# Shaping a minibinder for a MIP18 family-like protein

The target is a MIP18 family-like domain-containing protein from Pseudomonadota, possibly one domain of a longer chain.

Target sequence: MVERPPIETLREGVVTALRSVYDPEIPVDVYELGLIYEVEVDEEGFVDVLMTLTSPACPVAGQMPIMIKAAVEQVRGVEAAEVELTWDPPWSQDRMSESARLQLGFM

Starting sequence of the 90-residue minibinder: SEPDYTAGLSQADRAELRAGFRELRRDAHRFARAYGDDSEALQRFVLRELRRYPSRYQLELFYRLKRDGFFSDAEYRALLREVVRMIAAQ

Modelled complex:
């Protein structure tokens, strides 16, 4: 039986999973967009994600936490994930990575 | 469709609730590993632990345990009536 990875390895797997989830309107993953505010991982394999969206009026706002939860729960060693949306602080373009800004032509 | 027991909670309350759930989830799963064959003991444990948290969080904490697969749908429905009664008595 394979033992659960160390917390650092588990966190890296979670971040990789988050990078696999794309915003439905912007062709950049949620992690590069700066939508992920907190990722907490414990030694029991439980994960808590605090995230936002680019707009509170986003028509698919209800779907994103579900997609994130599903992606994170596929990571080896994760027992369960909780995902919560927040609008405070509101998202801004300054939260995007430099590479995401380049891809979108904001430079 | 899905209940929203967090409506009306401040951002500070939501942060406190998240921290509380991490603690409750850990304790409940540890208890279940030790005594999981005894469904009534597990239910009594969860009811007792929920009372340790502010009453305004107790429904959401209980629901998050269900959402993470801790209870079957039937177990959740049966115990939910007890949780609501417990909150009303506080």
């Amino acid at each position: 039986m394979v033992e659960r990875p160390p917390i650092e390895t588990l966190r890296e797997g979670v971040v990789t999973a988050l990078r696999s989830v794309y915003d439905p309107e912007i062709p950049v993953d949620v992690y590069e967009l700066g939508l992920i505010y907190e990722v907490e991982v414990d030694e029991e394999g439980f994960v808590d994600v605090l995230m936002t969206l680019t707009s509170p009026a986003c028509p698919v706002a209800g779907q994103m936490p579900i997609m994130i939860k599903a992606a994170v729960e596929q990571v080896r060693g994760v027992e369960a994930a909780e995902v919560e949306l927040t609008w405070d602080p509101p998202w801004s373009q300054d939260r995007m990575s430099e590479s995401a800004r380049l891809q979108l032509g904001f430079m | 469709s899905e209940p929203d027991y967090t409506a009306g909670l401040s951002q500070a309350d939501r942060a406190e609730l998240r921290a509380g759930f991490r603690e409750l989830r850990r304790d409940a799963h540890r208890f279940a590993r030790a005594y999981g064959d005894d469904s009534e003991a597990l239910q009594r444990f969860v009811l007792r632990e929920l009372r340790r948290y502010p009453s305004r969080y107790q429904l959401e904490l209980f629901y998050r345990l269900k959402r993470d697969g801790f209870f079957s749908d039937a177990e959740y429905r049966a115990l939910l009536r007890e949780v609501v009664r417990m909150i009303a008595a506080q």

The target's site spans strand residues Asp42, Phe46, Val47, Asp48, Leu50, Ala80, Glu82 and Glu84, loop residues Glu44, Glu79 and Asp88, and helix residues Lys69 and Glu73.

All structures and binding effects here are computed rather than measured, and may be mistaken. Each round mutates the running best binder, initially the starting design.

## Round 1: His29→Phe

His29, in binder helix 1, has no assignable contacts because the starting design does not dock reliably. How would you describe the impact of His29→Phe on binding?

Positive, the prediction says, and this becomes the running best. Phe29 rests against target Glu44, Phe46 and Glu79. Its nonpolar ring probably suits the target's ring and the glutamates' carbon stems.

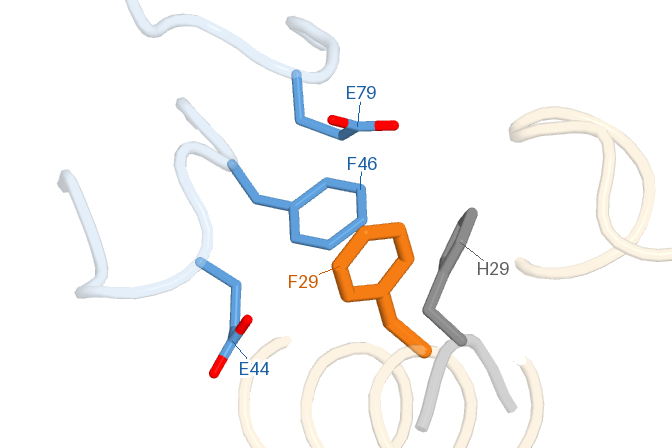
His29→Phe beside target Glu44, Phe46 and Glu79, with the old side chain gray, the new one orange and target residues blue. The close-ups each come from a single predicted structure, whose polar contacts are dashed; the text follows the consensus of the predictions, so the two can differ.

## Round 2: Phe29→Asn

A small amide now replaces the ring lying against target Glu44, Phe46 and Glu79. Is Phe29→Asn an upgrade?

No, a steep predicted downgrade, so Phe29 stays. The variant has no reliable placement, plausibly because asparagine is too small and polar to cover target Phe46.

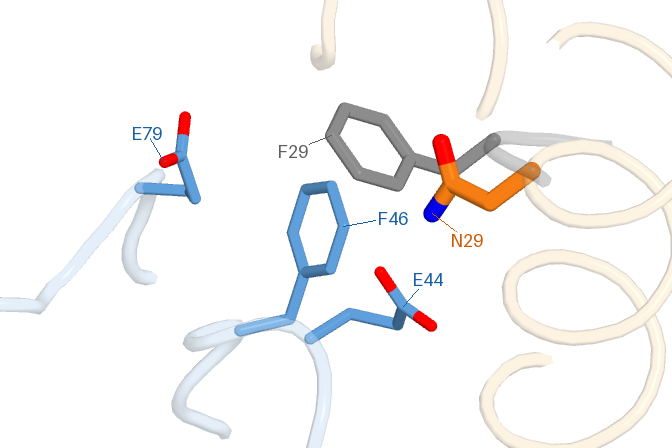
Phe29→Asn beside target Glu44, Phe46 and Glu79.

## Round 3: Arg30→His + Tyr63→Arg

In binder helix 1, Arg30 forms salt bridges with target Glu43 and Glu44 and leans on the latter. Tyr63, in helix 3, makes no lasting target contact. Would the double mutant bind better or worse than the running best?

Better, as modelled, and both mutations carry forward. His30 touches target Glu44 and hydrogen-bonds to it. Binder Arg64 gains packing against target Glu82, and binder Arg67 a backbone hydrogen bond to target Lys69. Meanwhile, binder Glu60 approaches the like-charged target Glu82, and binder Arg22 leaves target Glu40. The binder may be settling differently, but neither mutation can be credited alone.

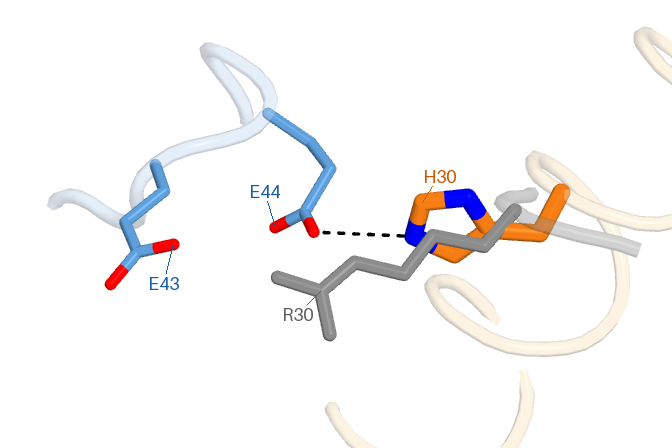
Arg30→His beside target Glu43 and Glu44.

## Round 4: Arg14→Gln

Arg14, in binder helix 1, forms a salt bridge with target Glu84. Is Arg14→Gln an improvement or a regression?

A large predicted regression, so Arg14 remains. Docking becomes uncertain, suggesting that a neutral amide cannot replace the charge pairing.

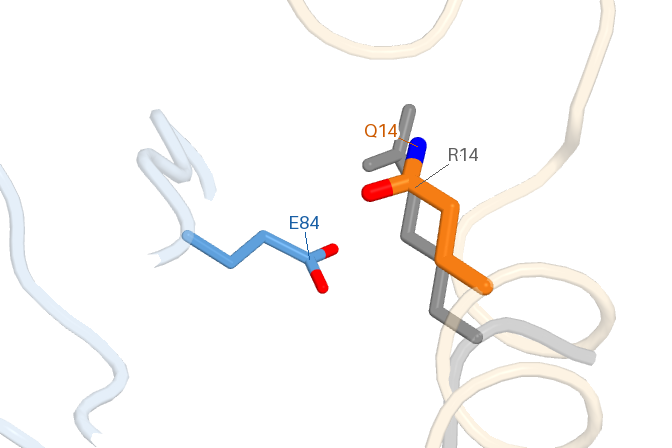
Arg14→Gln beside target Glu84.

## Round 5: Arg25→Trp

Arg25, also in helix 1, lies against target Phe46 and pairs with target Asp48. What impact would Arg25→Trp have on binding?

Strongly negative, by prediction, and Arg25 stays. No dependable complex emerges. Tryptophan offers packing surface, but its bulk and lack of charge probably fit poorly here.

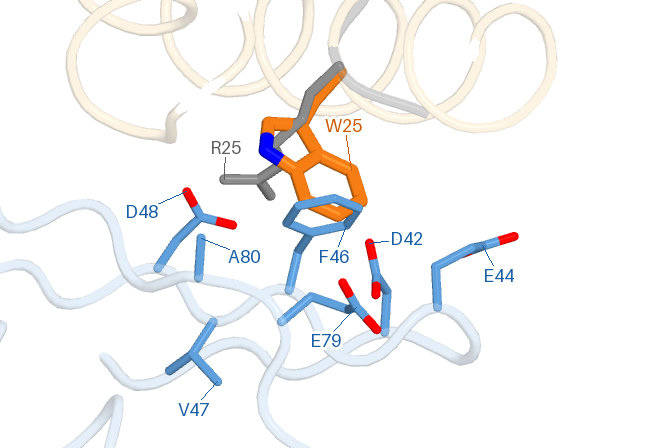
Arg25→Trp, overlaid on the earlier pose, near target Asp42, Phe46 and Asp48.

## Round 6: Arg25→Phe + Asp68→Tyr

Binder Arg25 contacts target Phe46 and Asp48. Asp68, in binder helix 3, forms a salt bridge with target Lys69, touches target Ala80 and sits near the like-charged target Glu82. Is Arg25→Phe + Asp68→Tyr an upgrade?

No, a major computed downgrade, and neither is kept. The binder finds no clear seat. Removing salt bridges may be responsible, though the mutations' effects cannot be separated.

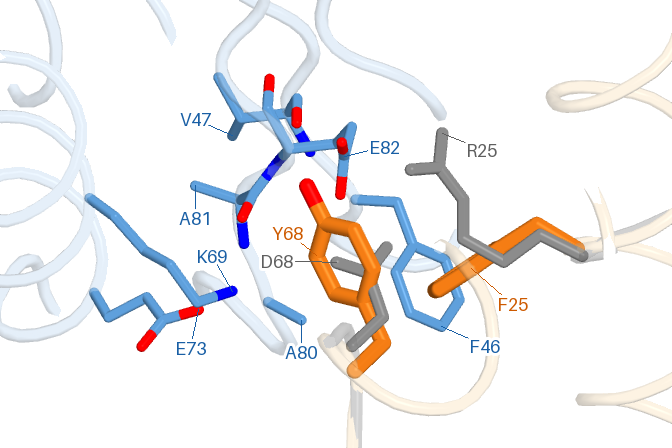
Arg25→Phe + Asp68→Tyr, overlaid on the earlier pose, near target Phe46, Lys69, Ala80 and Glu82.

## Round 7: Arg64→Tyr

Arg64, in binder helix 3, presses against target Glu82 and pairs with both it and target Glu84. Would Arg64→Tyr bind better or worse?

Far worse, in the prediction, so Arg64 stays. The variant's position is unresolved, probably because a neutral ring cannot balance the neighboring carboxylates.

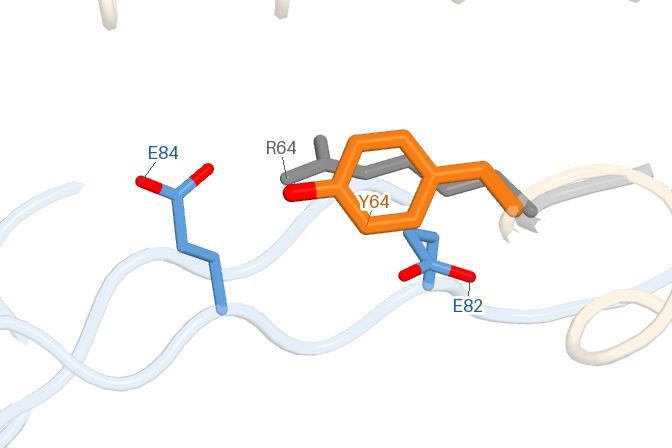
Arg64→Tyr, overlaid on the earlier pose, near target Glu82 and Glu84.

## Round 8: Tyr35→Asn

Tyr35, in binder helix 1, has no consistent partner on the target. Is Tyr35→Asn an improvement or a regression?

A predicted improvement, and it joins the running best. Asn35 has no consistent partner either, so the contacts do not explain the gain.

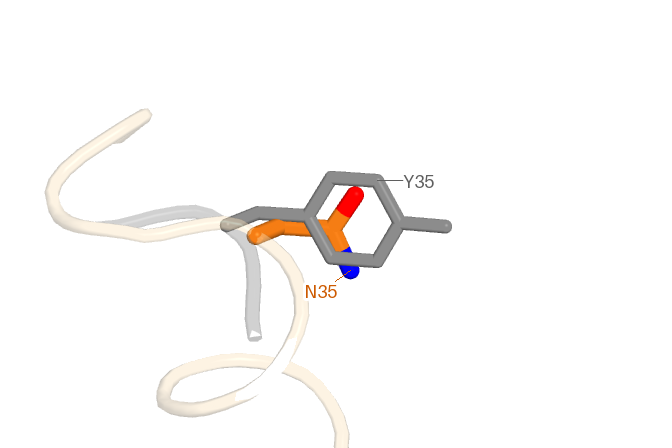
Tyr35→Asn, with no target residue close enough to draw.

## Round 9: Arg25→Tyr

Return to binder Arg25, against target Phe46 and paired with target Asp48. How would you describe the impact of Arg25→Tyr?

Sharply negative, as computed, leaving the running best unchanged. No convincing arrangement appears. Tyrosine's hydroxyl can donate a hydrogen bond, but that seems a poor substitute for a positive charge.

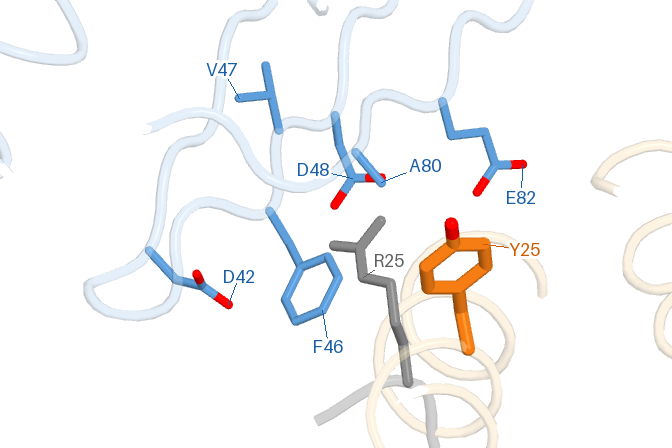
Arg25→Tyr near target Asp42, Phe46 and Asp48.

## Round 10: Arg25→Met

Methionine offers a flexible chain where Arg25 meets target Phe46 and Asp48. Is Arg25→Met an upgrade?

No, a large predicted downgrade, and arginine stays. Docking is again unreliable. Since a flexible neutral chain fares like the rings, missing charge is the likeliest common cause.

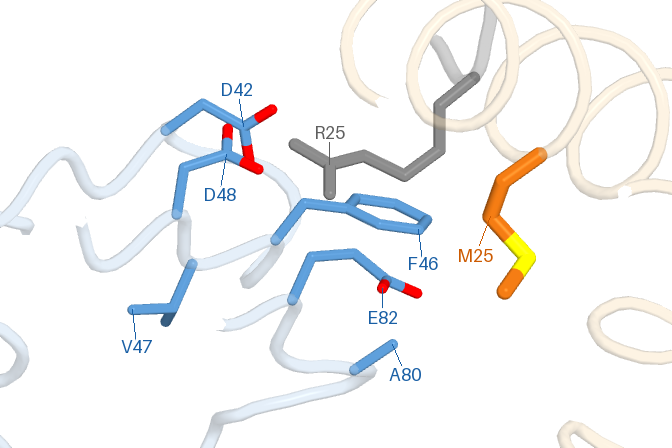
Arg25→Met near target Asp42, Phe46 and Asp48.

## Round 11: Arg64→His + Phe70→Tyr

Binder Arg64 bridges target Glu82 and Glu84, while Phe70, in a binder loop, touches target Phe46. Would the double mutant bind better or worse?

Much worse, as modelled, and both mutations are dropped. The complex is poorly defined. Short, mostly neutral histidine probably loses the salt bridges, although the added hydroxyl at position 70 could also contribute.

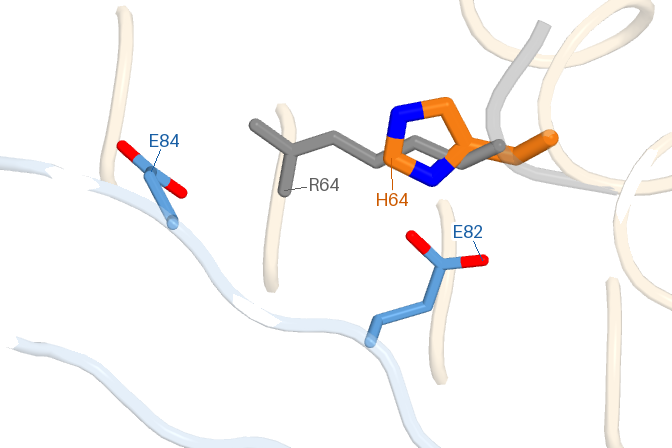
Arg64→His beside target Glu82 and Glu84.

## Round 12: Arg18→Asn

Arg18, in binder helix 1, lies across target Leu50 and Glu84, forming a salt bridge with the latter. Is Arg18→Asn an improvement or a regression?

A severe predicted regression, so Arg18 remains. The binder cannot be placed with assurance. Asparagine likely lacks both the reach and the charge for these partners.

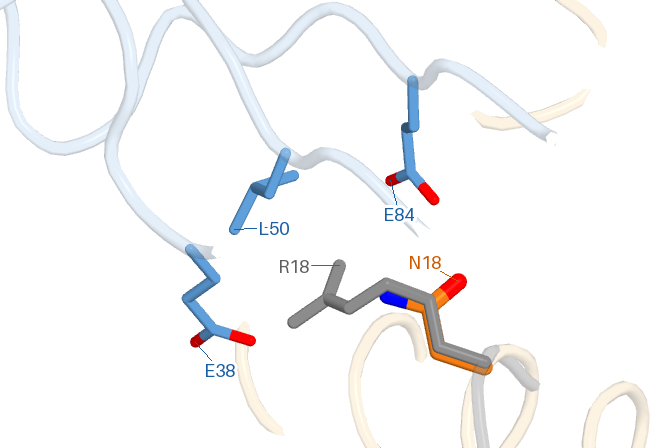
Arg18→Asn, overlaid on the earlier pose, near target Glu38, Leu50 and Glu84.

## Round 13: Phe29→Asp

Binder Phe29 still covers target Glu44, Phe46 and Glu79. What impact would Phe29→Asp have?

A strongly negative one, by prediction, and Phe29 is retained. No clear binding mode remains. Aspartate removes the nonpolar surface and probably repels the glutamates too.

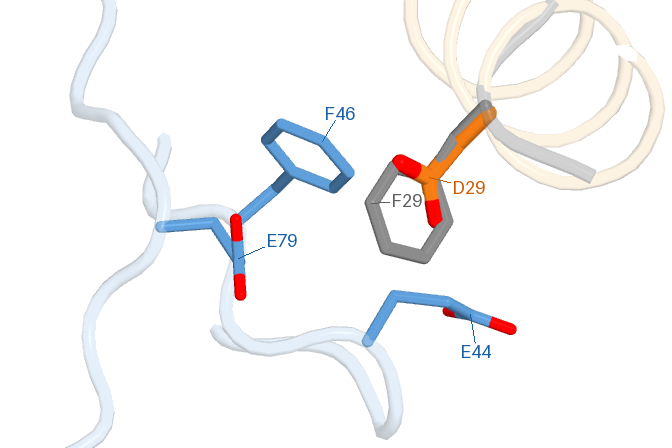
Phe29→Asp, overlaid on the earlier pose, near target Glu44, Phe46 and Glu79.

## Round 14: Asp68→Ser

Binder Asp68 pairs with target Lys69, touches target Ala80 and lies close to target Glu82. Is Asp68→Ser an upgrade?

Yes, a large predicted upgrade, and the new running best. Ser68 only grazes target Ala80, while binder Arg25 gains a salt bridge with target Asp42. Relieving repulsion from target Glu82 plausibly outweighs losing the lysine pairing.

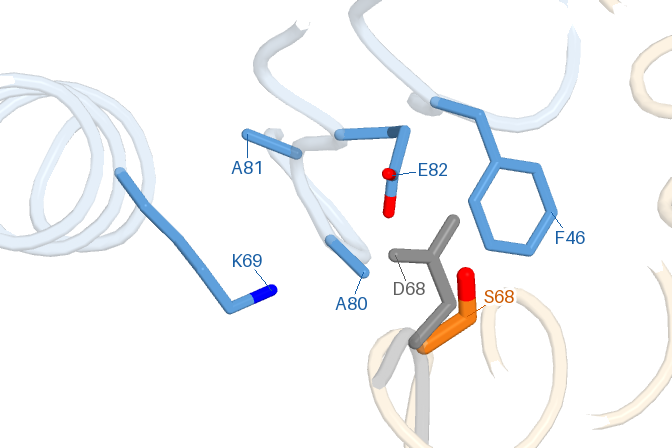
Asp68→Ser near target Lys69, Ala80 and Glu82.

## Round 15: Phe21→Val

Phe21, in binder helix 1, rests on target Glu82. Would Phe21→Val bind better or worse?

Far worse, as computed, so Phe21 stays. The docking loses definition. Valine may leave a gap, and its branched shape is also less suited to a helix.

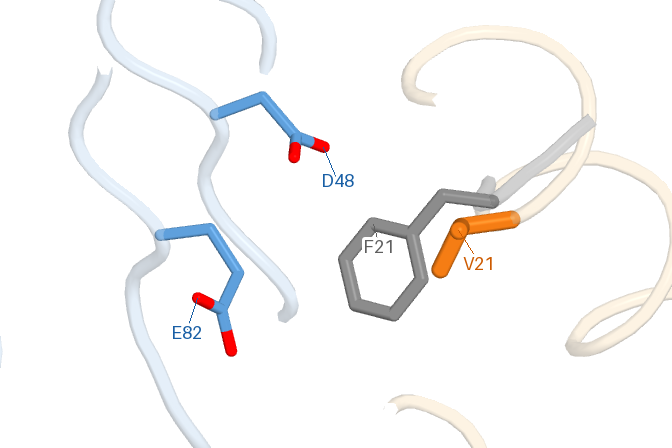
Phe21→Val near target Asp48 and Glu82.

## Round 16: Arg25→Met + Arg67→Gly

Binder Arg25 now bridges target Asp42 and Asp48 while touching target Phe46. Arg67, in binder helix 3, pairs with target Glu82 and makes a backbone hydrogen bond to target Lys69. Is this pair of mutations an improvement or a regression?

A large predicted regression, and neither carries forward. No trustworthy placement results. Arg25→Met alone fares poorly in round 10 and could account for this, leaving glycine's share unknown.

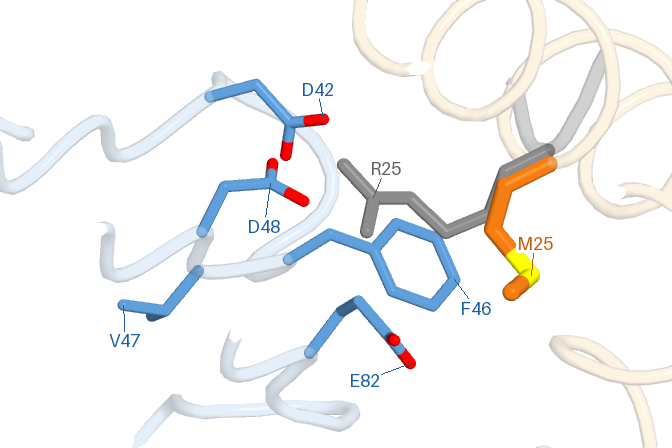
Arg25→Met, overlaid on the earlier pose, near target Asp42, Phe46 and Asp48.

## Round 17: Gln11→Tyr

Gln11, in binder helix 1, touches target Asp88. How would you describe the impact of Gln11→Tyr?

Negligible, the prediction suggests, so Gln11 stays. Tyr11 touches the same aspartate, and this contact seems to accept either side chain.

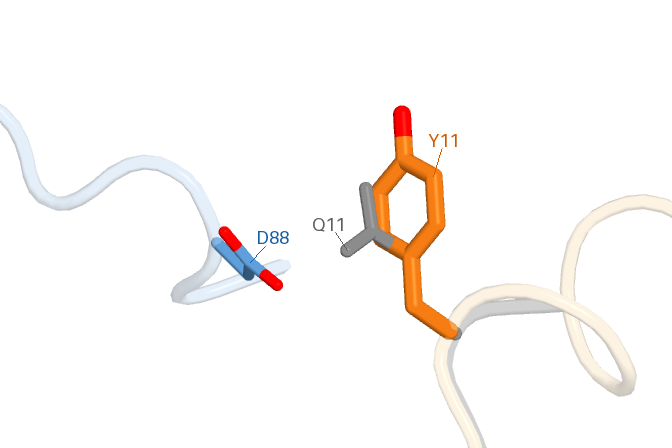
Gln11→Tyr beside target Asp88.

## What this target wants

The best design overall carries His29→Phe + Arg30→His + Tyr35→Asn + Tyr63→Arg + Asp68→Ser. It ranks far above the start, with a confidently predicted interface.

Final sequence: SEPDYTAGLSQADRAELRAGFRELRRDAFHFARANGDDSEALQRFVLRELRRYPSRYQLELFRRLKRSGFFSDAEYRALLREVVRMIAAQ

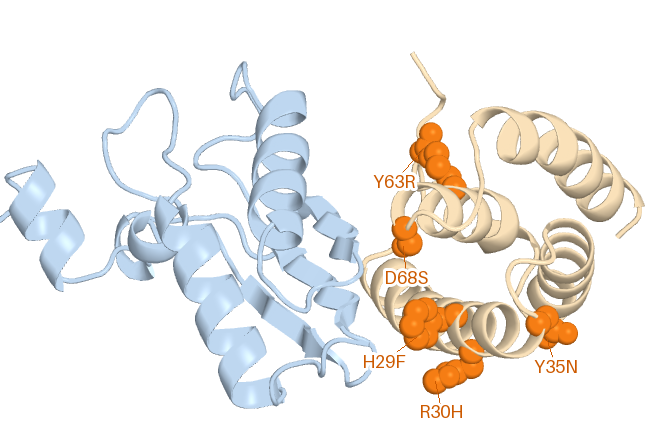
The final complex, with the target pale blue, the binder pale orange and side chains that differ from the start as orange spheres.

The predictions favor long, positive side chains on binder helices 1 and 3, facing the target's acidic strands. Binder Arg25 serves target Asp42 and Asp48, while binder Arg18, Arg64 and Arg67 serve the target's Glu82 and Glu84 patch, though Arg67 is never tested alone. Binder Arg14 is also favored, although its salt bridge is not among the final contacts.

They also favor phenylalanine at binder position 29, over target Phe46, and at 21, against target Glu82. Binder Phe70 and His30 add contacts whose separate worth is untested. At binder position 68, small, neutral serine is preferred to aspartate, while position 11 accepts glutamine or tyrosine.

The predictions argue against neutral replacements at binder positions 14, 18, 25 and 64, a small side chain at 21, a polar one at 29, and negative charge at 29 or 68.